Designing a minibinder against a helix-turn-helix protein from Betaproteobacteria

Target sequence: MKLTPYGLCVRKIRLELGLALKDMAASLSVSSAYLSSIELGEKALSYKIGDQALAFLAPKISVEQYDELQTALAQSMKAVPVSELQVDERNLVAAFARKMSDGKGVPEEVLKWLKSGEVDDSH

Starting binder sequence: SQEELKKELIAVLAKYDLTEDELAALLKFADFLQIIAMAVKTEEGRKEYVEKYKKFFLRKYPGLDQEKLKKVADELIEAFEKFMEREAQ

A model of the two together, with the target as the first chain:
Amino acid sequence: MKLTPYGLCVRKIRLELGLALKDMAASLSVSSAYLSSIELGEKALSYKIGDQALAFLAPKISVEQYDELQTALAQSMKAVPVSELQVDERNLVAAFARKMSDGKGVPEEVLKWLKSGEVDDSH
Amino acid sequence: SQEELKKELIAVLAKYDLTEDELAALLKFADFLQIIAMAVKTEEGRKEYVEKYKKFFLRKYPGLDQEKLKKVADELIEAFEKFMEREAQ
């Protein structure tokens, strides 16, 4: 099994910081096994877990490392062959942004797209 | 809430006629602000990290309209700071 771009990036960062997988998993309120499965591409990477990982690591890393991790997360959500279609969604957002620059508010389709990945409120 | 912050940041972007590349870049900036809202609890820490990221962001996209990127990023920061002030009250 091959590490996802996110998995490779985050494991390198944890090594550099001296952080254990279990400490990160605890901060994200998930099991170590579940987090490891996401890193290995065995379970889907959600926007919620991605945002939590970024928030946990952001104060501990440089802005360059943050950007690398953000990019790796985006790539990992698109690593599945079907998810490559989501690169085209950025072009769709660009088209709707052009409409928004003429308009007064954000169109509903753009808001729906920006919520894609069904961010789950885990409370 | 993060959803409210996201809507306010998108409203800033909607004011501008952005190219596809400009929107993609600025959406990453907006995502960064949302993460900092979650990650950094002090106002001083947030301002310090945001300024470092803005400098990095502008250097990352040298082929894009730097004046427009800076202007929009500054407006995103302003909306972010106003949102954080309201949340602190």

All structures here are computed rather than measured, so every effect on binding is a prediction.

1. Will L27R and Y49F together let the binder engage the target more strongly than the starting design does? Prediction: No, far less strongly. In the starting binder, L27 on helix 2 rests against target L114, while Y49 on helix 3 touches target V63 and hydrogen-bonds to the backbone of target A58 and I61. Arginine brings a charge to a hydrophobic contact, and phenylalanine lacks the hydroxyl that tyrosine uses for such bonds. Either could be responsible, and the variant has no reliable bound structure to tell them apart. The starting design remains the running best.

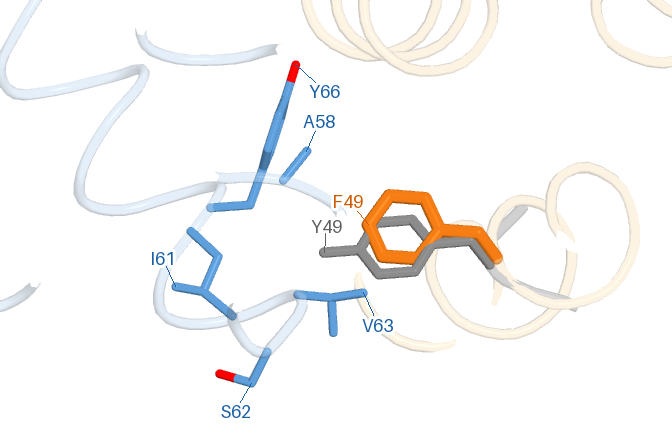
Y49F laid onto the earlier design's pose near target A58, I61 and V63, with the old side chain gray, the new one orange and target residues blue. Throughout, dashed lines are the polar contacts of just the one model drawn; the text counts only contacts that most of the models share.

2. How does the A14L variant fare against the target compared with the running best? Prediction: It fares better. Binder A14, on helix 1, only grazes target V106. The leucine lies against target F96, and the binder shifts its position on the target. A longer hydrophobic side chain probably helps by reaching an aromatic surface that alanine leaves uncovered, though the shift may also contribute. A14L is carried forward.

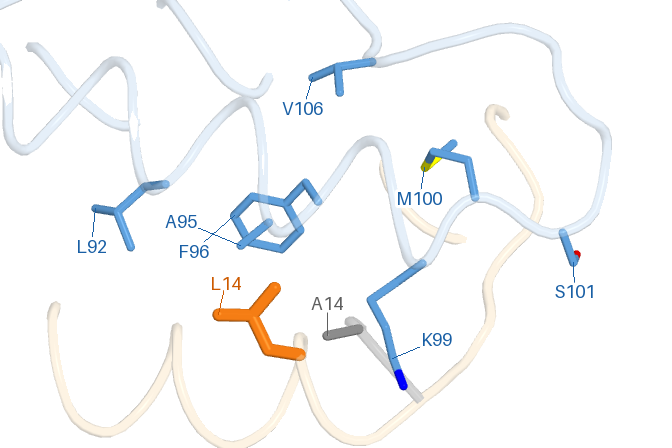
A14L with target residues including A95, F96 and V106.

3. Say we engineer F32I and M38I into the binder: gain, loss, or no real change in binding? Prediction: A large loss. Both positions are on helix 2, where binder F32 meets target Y66 and binder M38 meets target A55. Isoleucine is still hydrophobic, but it branches close to the backbone and offers neither phenylalanine's flat ring nor methionine's flexible reach. No dependable complex emerges, so poor shape matching is only an inference, and it could apply at either site. Neither substitution is kept.

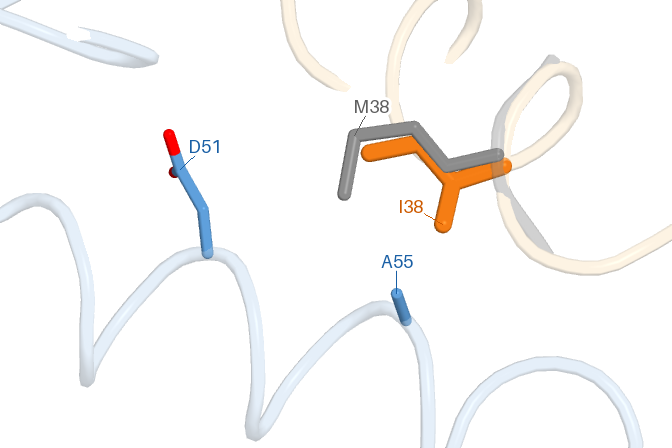
M38I overlaid on the earlier design's pose, beside target D51 and A55.

4. If the variant with L13K and A30I were made, would it lose grip on the target? Prediction: Yes, its grip would loosen greatly. Binder L13 on helix 1 just brushes target F96, and binder A30 on helix 2 has no consistent partner. The modelling cannot place the variant with any certainty, and such sparse contacts do little to explain why. A new charge near an aromatic surface, or extra bulk at position 30, might disturb the interface or the binder's own packing. The running best stands.

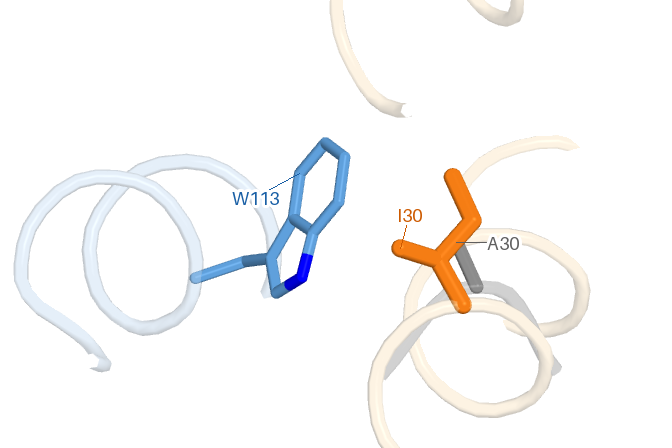
A30I laid onto the earlier design's pose, next to target W113.

5. Do K6E and L27E cost anything in binding to the target? Prediction: Yes, a great deal of binding is lost. In the running best, whose pose moved with A14L, neither binder K6 on helix 1 nor binder L27 on helix 2 holds a steady target contact. The variant yields no trustworthy pose, and broken contacts do not account for that. The pair does make the binder more negative, which may sit badly with a target surface that carries several acidic residues. Both are discarded.

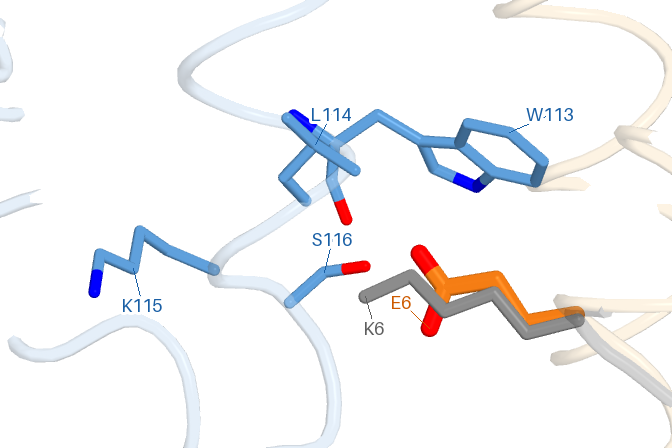
K6E superimposed on the earlier design's pose, with target W113, L114, K115 and S116.

6. In which direction does affinity for the target move with K15H? Prediction: Downward. Binder K15, on helix 1, makes only glancing contact with target K99. The shorter, mostly neutral histidine has no regular contact with the target, and the pose shifts. So faint a contact is a poor explanation for the decline, and the cause may lie in the repositioning. K15 stays.

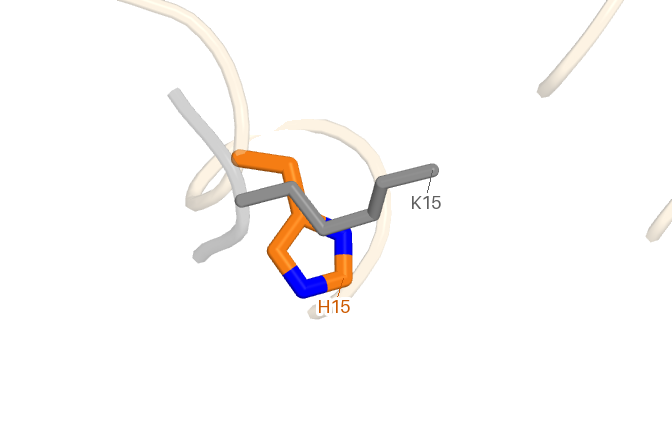
K15H, with no target residue close enough to be drawn.

7. Will A30V let the binder engage the target more strongly? Prediction: No, less strongly. Neither alanine nor valine at this helix 2 position touches the target consistently, but the pose changes. The neighbouring binder D31 loses its hydrogen bond to target Q70, and also leaves the like charge of target D51. Valine is bulkier than alanine and less suited to a helix, so it may act indirectly, by altering how helix 2 sits. That would also fit trial 4, whose variant carries the similarly branched isoleucine here. A30 is retained.

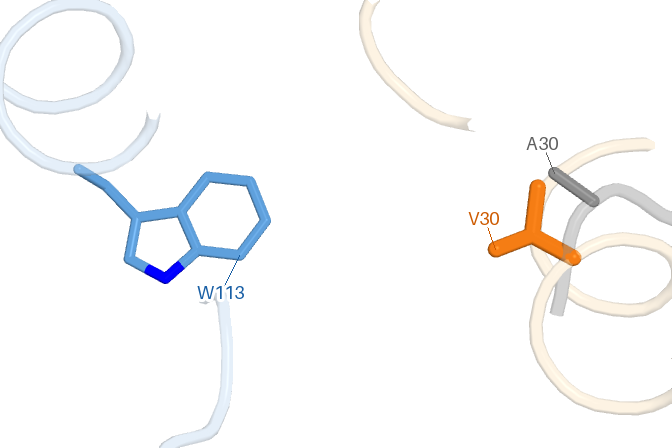
A30V beside target W113.

8. Compared with the running best, how does the variant with K52G and K60R fare against the target? Prediction: It fares far worse. On helix 3, binder K52 skims target V63, while binder K60 lies against target D67 and forms a salt bridge with it. Arginine preserves the positive charge but changes its shape and reach, and glycine tends to destabilize a helix. With no credible bound structure, the loss cannot be assigned to one or the other. Both lysines stay.

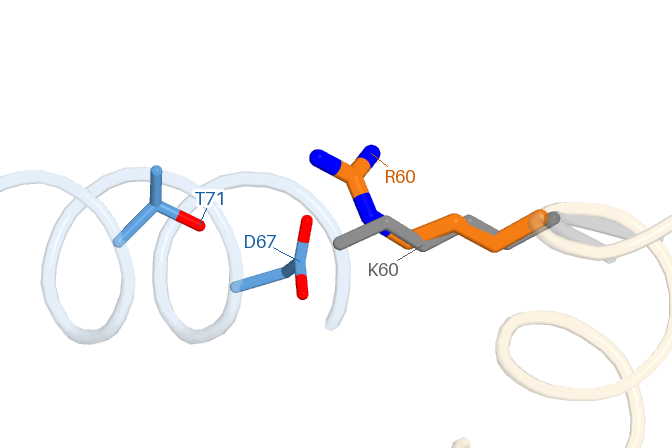
K60R laid onto the earlier design's pose, near target D67 and T71.

9. Suppose the binder carries L14E and Y53N: gain, loss, or no real change in binding? Prediction: A large loss. Binder L14 on helix 1 covers target F96, and binder Y53 on helix 3 covers target V63 and Y66. Glutamate puts a charge against the first patch, and asparagine is too small and polar to replace a ring on the second. The variant finds no convincing pose, plausibly because hydrophobic packing is weakened in both places. Neither substitution goes forward.

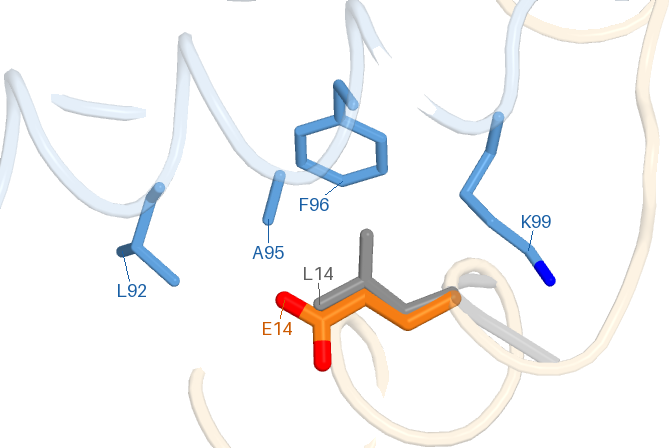
L14E overlaid on the earlier design's pose, with target L92, A95, F96 and K99.

10. Would an F32G variant lose grip on the target? Prediction: Yes, its grip would loosen greatly. Glycine removes the whole side chain with which binder F32, on helix 2, presses on target Y66, and the modelled complex is no longer reliable. Because the substitution comes alone, position 32 itself matters here. The loss of the ring is a likely reason and would fit F32I in trial 3, although glycine may also weaken the helix. F32 is kept.

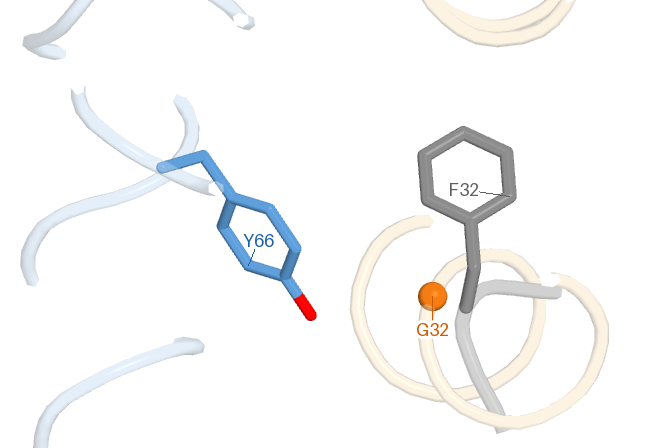
F32G next to target Y66.

11. Is there a cost in binding to the target from K52Q and K60T? Prediction: Yes, much binding is lost. Glutamine replaces binder K52, with its faint touch on target V63, and suits helix 3 better than the glycine of trial 8. Threonine is short and uncharged, so it cannot reproduce the salt bridge from binder K60 to target D67. Again no dependable pose results. Both trials alter both lysines, so their separate roles remain unresolved, and the running best is unchanged.

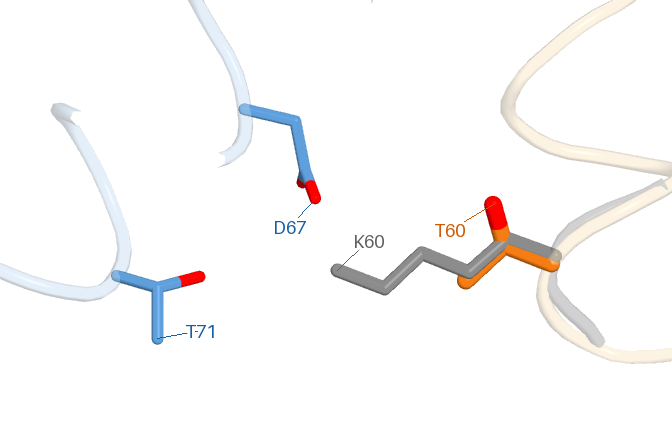
K60T superimposed on the earlier design's pose, beside target D67 and T71.

12. Which way does affinity for the target move with K28R and D31K? Prediction: Upward. On helix 2, binder K28 forms a salt bridge with target D67. Arginine keeps that bridge, hydrogen-bonds to the backbone of target D67 and to target T71, and lies along target Q70. Binder D31 hydrogen-bonds to target Q70 but sits near the like charge of target D51. Lysine instead makes a salt bridge with D51, rests on target W113 and hydrogen-bonds to target S116. Elsewhere, binder L13 gains contact with target W113, and binder Y53 hydrogen-bonds to target D67. Turning repulsion into attraction and extending the polar network probably both help, though their shares are unknown. The pair joins A14L in the running best.

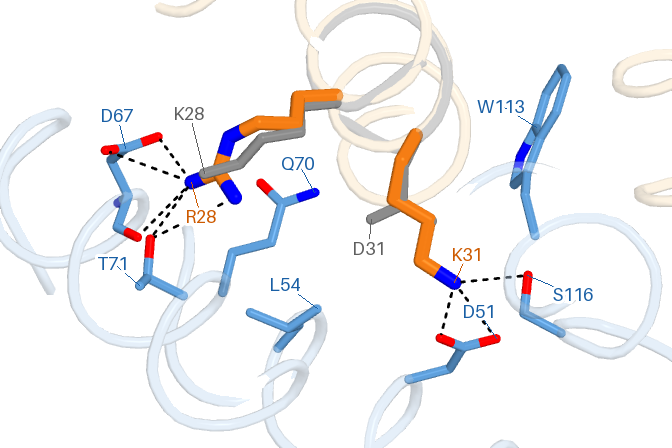
D31K and K28R with target D51, D67, Q70, T71, W113 and S116.

13. Will E3P and K60M let the binder engage the target more strongly? Prediction: No, far less strongly. Binder E3, near the start of helix 1, touches target D121, a like charge. Proline removes that repulsion but constrains the backbone. On helix 3, methionine approximates the length of binder K60 but cannot form its salt bridge with target D67. The variant cannot be placed reliably. Every replacement of K60 tried accompanies a large loss, suggesting a preference for lysine itself, since even arginine is among them, but each comes with a second substitution. Neither change is adopted.

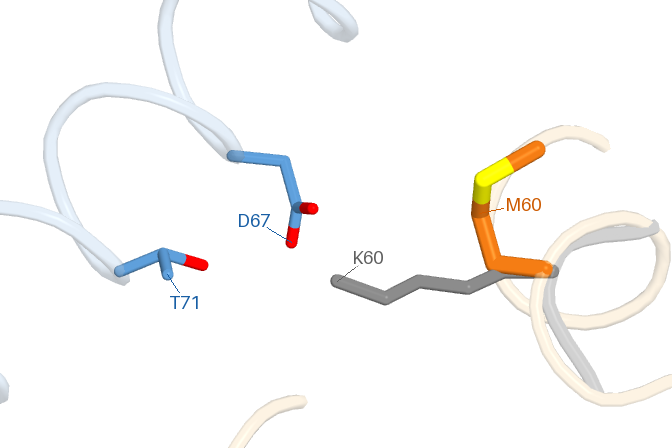
K60M laid onto the earlier design's pose, with target D67 and T71.

14. How does the variant with I35L and R59V fare against the target relative to the running best? Prediction: It fares far worse. Binder I35 on helix 2 fits against target D51, L54, A55 and Y66, whereas leucine reaches only L54 and Y66. On helix 3, valine gives up the salt bridge from binder R59 to target E64 and makes no lasting contact. Farther away, binder L14 gains a backbone hydrogen bond to target K99, but binder D17 loses its salt bridge to K99, binder L18 loses its backbone bond to K99, and binder L13 leaves target W113. Poorer packing and lost charge pairing could both contribute. The pair is dropped.

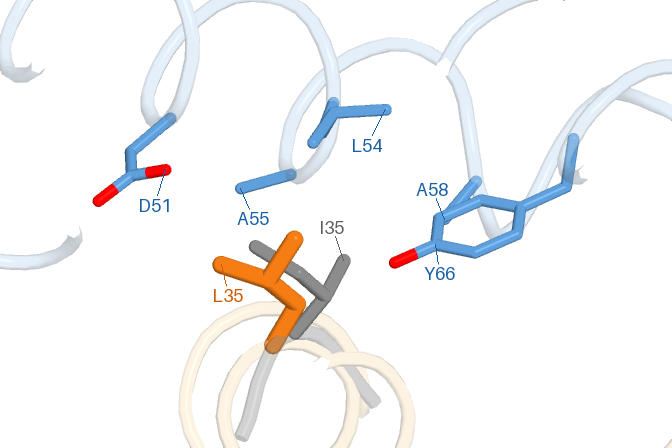
I35L among target D51, L54, A55, A58 and Y66.

15. Say we introduce A24F and L27V: gain, loss, or no real change in binding? Prediction: Gain. Binder A24 on helix 2 hardly reaches target P107 and E109, while phenylalanine settles against both. Binder L27, one turn along, now contacts target E109, V110 and W113, and the smaller valine keeps those partners. Binder Y53 loses its hydrogen bond to target D67. An aromatic ring stacks well against proline, which makes the added packing a plausible source of the gain, but neither substitution is tested alone. Both are carried forward.

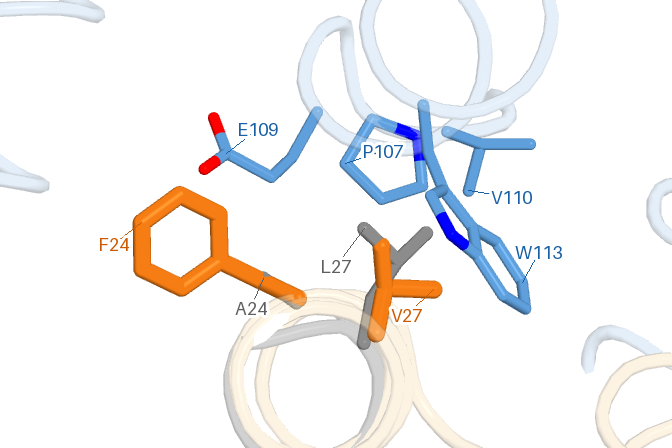
L27V and A24F with target P107, E109, V110 and W113.

16. If the K31H variant were made, would it lose grip on the target? Prediction: No, its grip stays about the same. Binder K31 on helix 2 has a salt bridge to target D51, a hydrogen bond to target S116 and contact with target W113. Histidine still lies against W113 and hydrogen-bonds to target D51 and Q70. These bonds appear to compensate, which suggests that a full positive charge is not essential here. With no clear gain, the running best keeps K31.

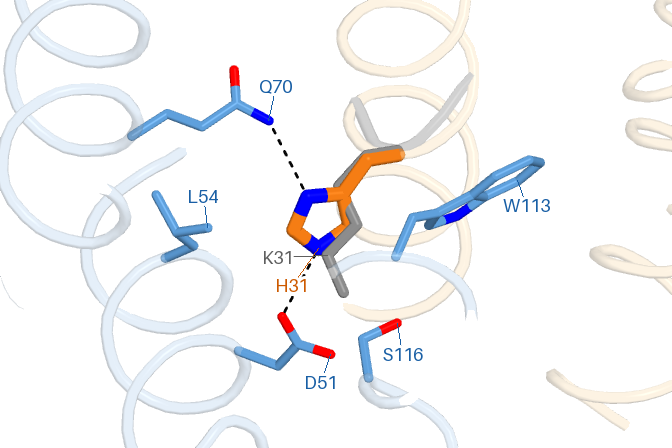
K31H with target D51, Q70, W113 and S116.

17. Do I10F and E20D cost anything in binding to the target? Prediction: Yes, binding is lost. Binder I10 on helix 1 sits against target L92, F96 and W113, and phenylalanine adds target L114. Binder E20 on helix 2 touches target K104 and P107 and makes a backbone hydrogen bond to target D102, but the shorter aspartate retains only K104. Elsewhere, binder Q34 gains packing on target W113, binder K6 loses its hydrogen bond to the W113 backbone, and binder Y49 loses packing on target A58. The larger ring may nudge helix 1 out of place, or aspartate may anchor helix 2 less well. Neither is kept.

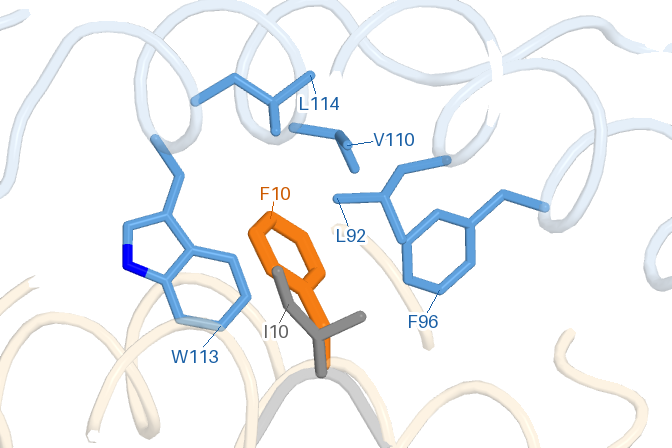
I10F among target L92, F96, V110, W113 and L114.

The best design overall is that of trial 15, carrying A14L, A24F, L27V, K28R and D31K. It is predicted to bind far better than the starting design, and its interface is modelled with confidence.

Final binder sequence: SQEELKKELIAVLLKYDLTEDELFALVRFAKFLQIIAMAVKTEEGRKEYVEKYKKFFLRKYPGLDQEKLKKVADELIEAFEKFMEREAQ

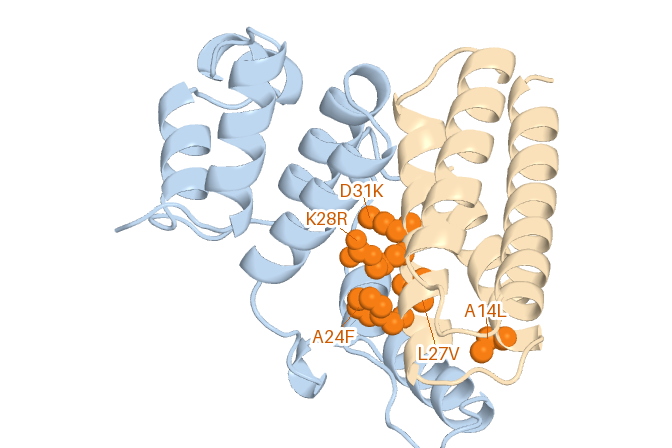
The whole final complex, with the target pale blue, the binder pale orange and side chains that differ from the start as orange spheres.

The predictions favor a binder that covers two hydrophobic regions of this target. Around target F96, P107, V110 and W113, they favor aliphatic side chains at binder positions 10, 13, 14, 23 and 27, a small alanine at 30, and an aromatic ring at 24, the last tested only alongside valine at 27. Around target A55, V63 and Y66, they favor keeping binder F32, I35, M38, Y49, Y53 and F56. The evidence from single substitutions is clearest for L14 and F32, while L23 and F56 are supported by their contacts alone.

Among polar contacts, the predictions favor positive side chains at binder positions 28, 59 and 60, facing target D67, E109 and E64, and lysine or histidine at 31, facing target D51. The best design also pairs binder D17 with target K99 and runs backbone hydrogen bonds from binder residues 18 to 20 to the target stretch from K99 to D102. The changes to avoid, judged largely from paired substitutions, are putting charges into the hydrophobic patches, removing the aromatic rings, adding branched bulk at position 30, placing an acid opposite target D51, and giving up the salt bridges of helix 3.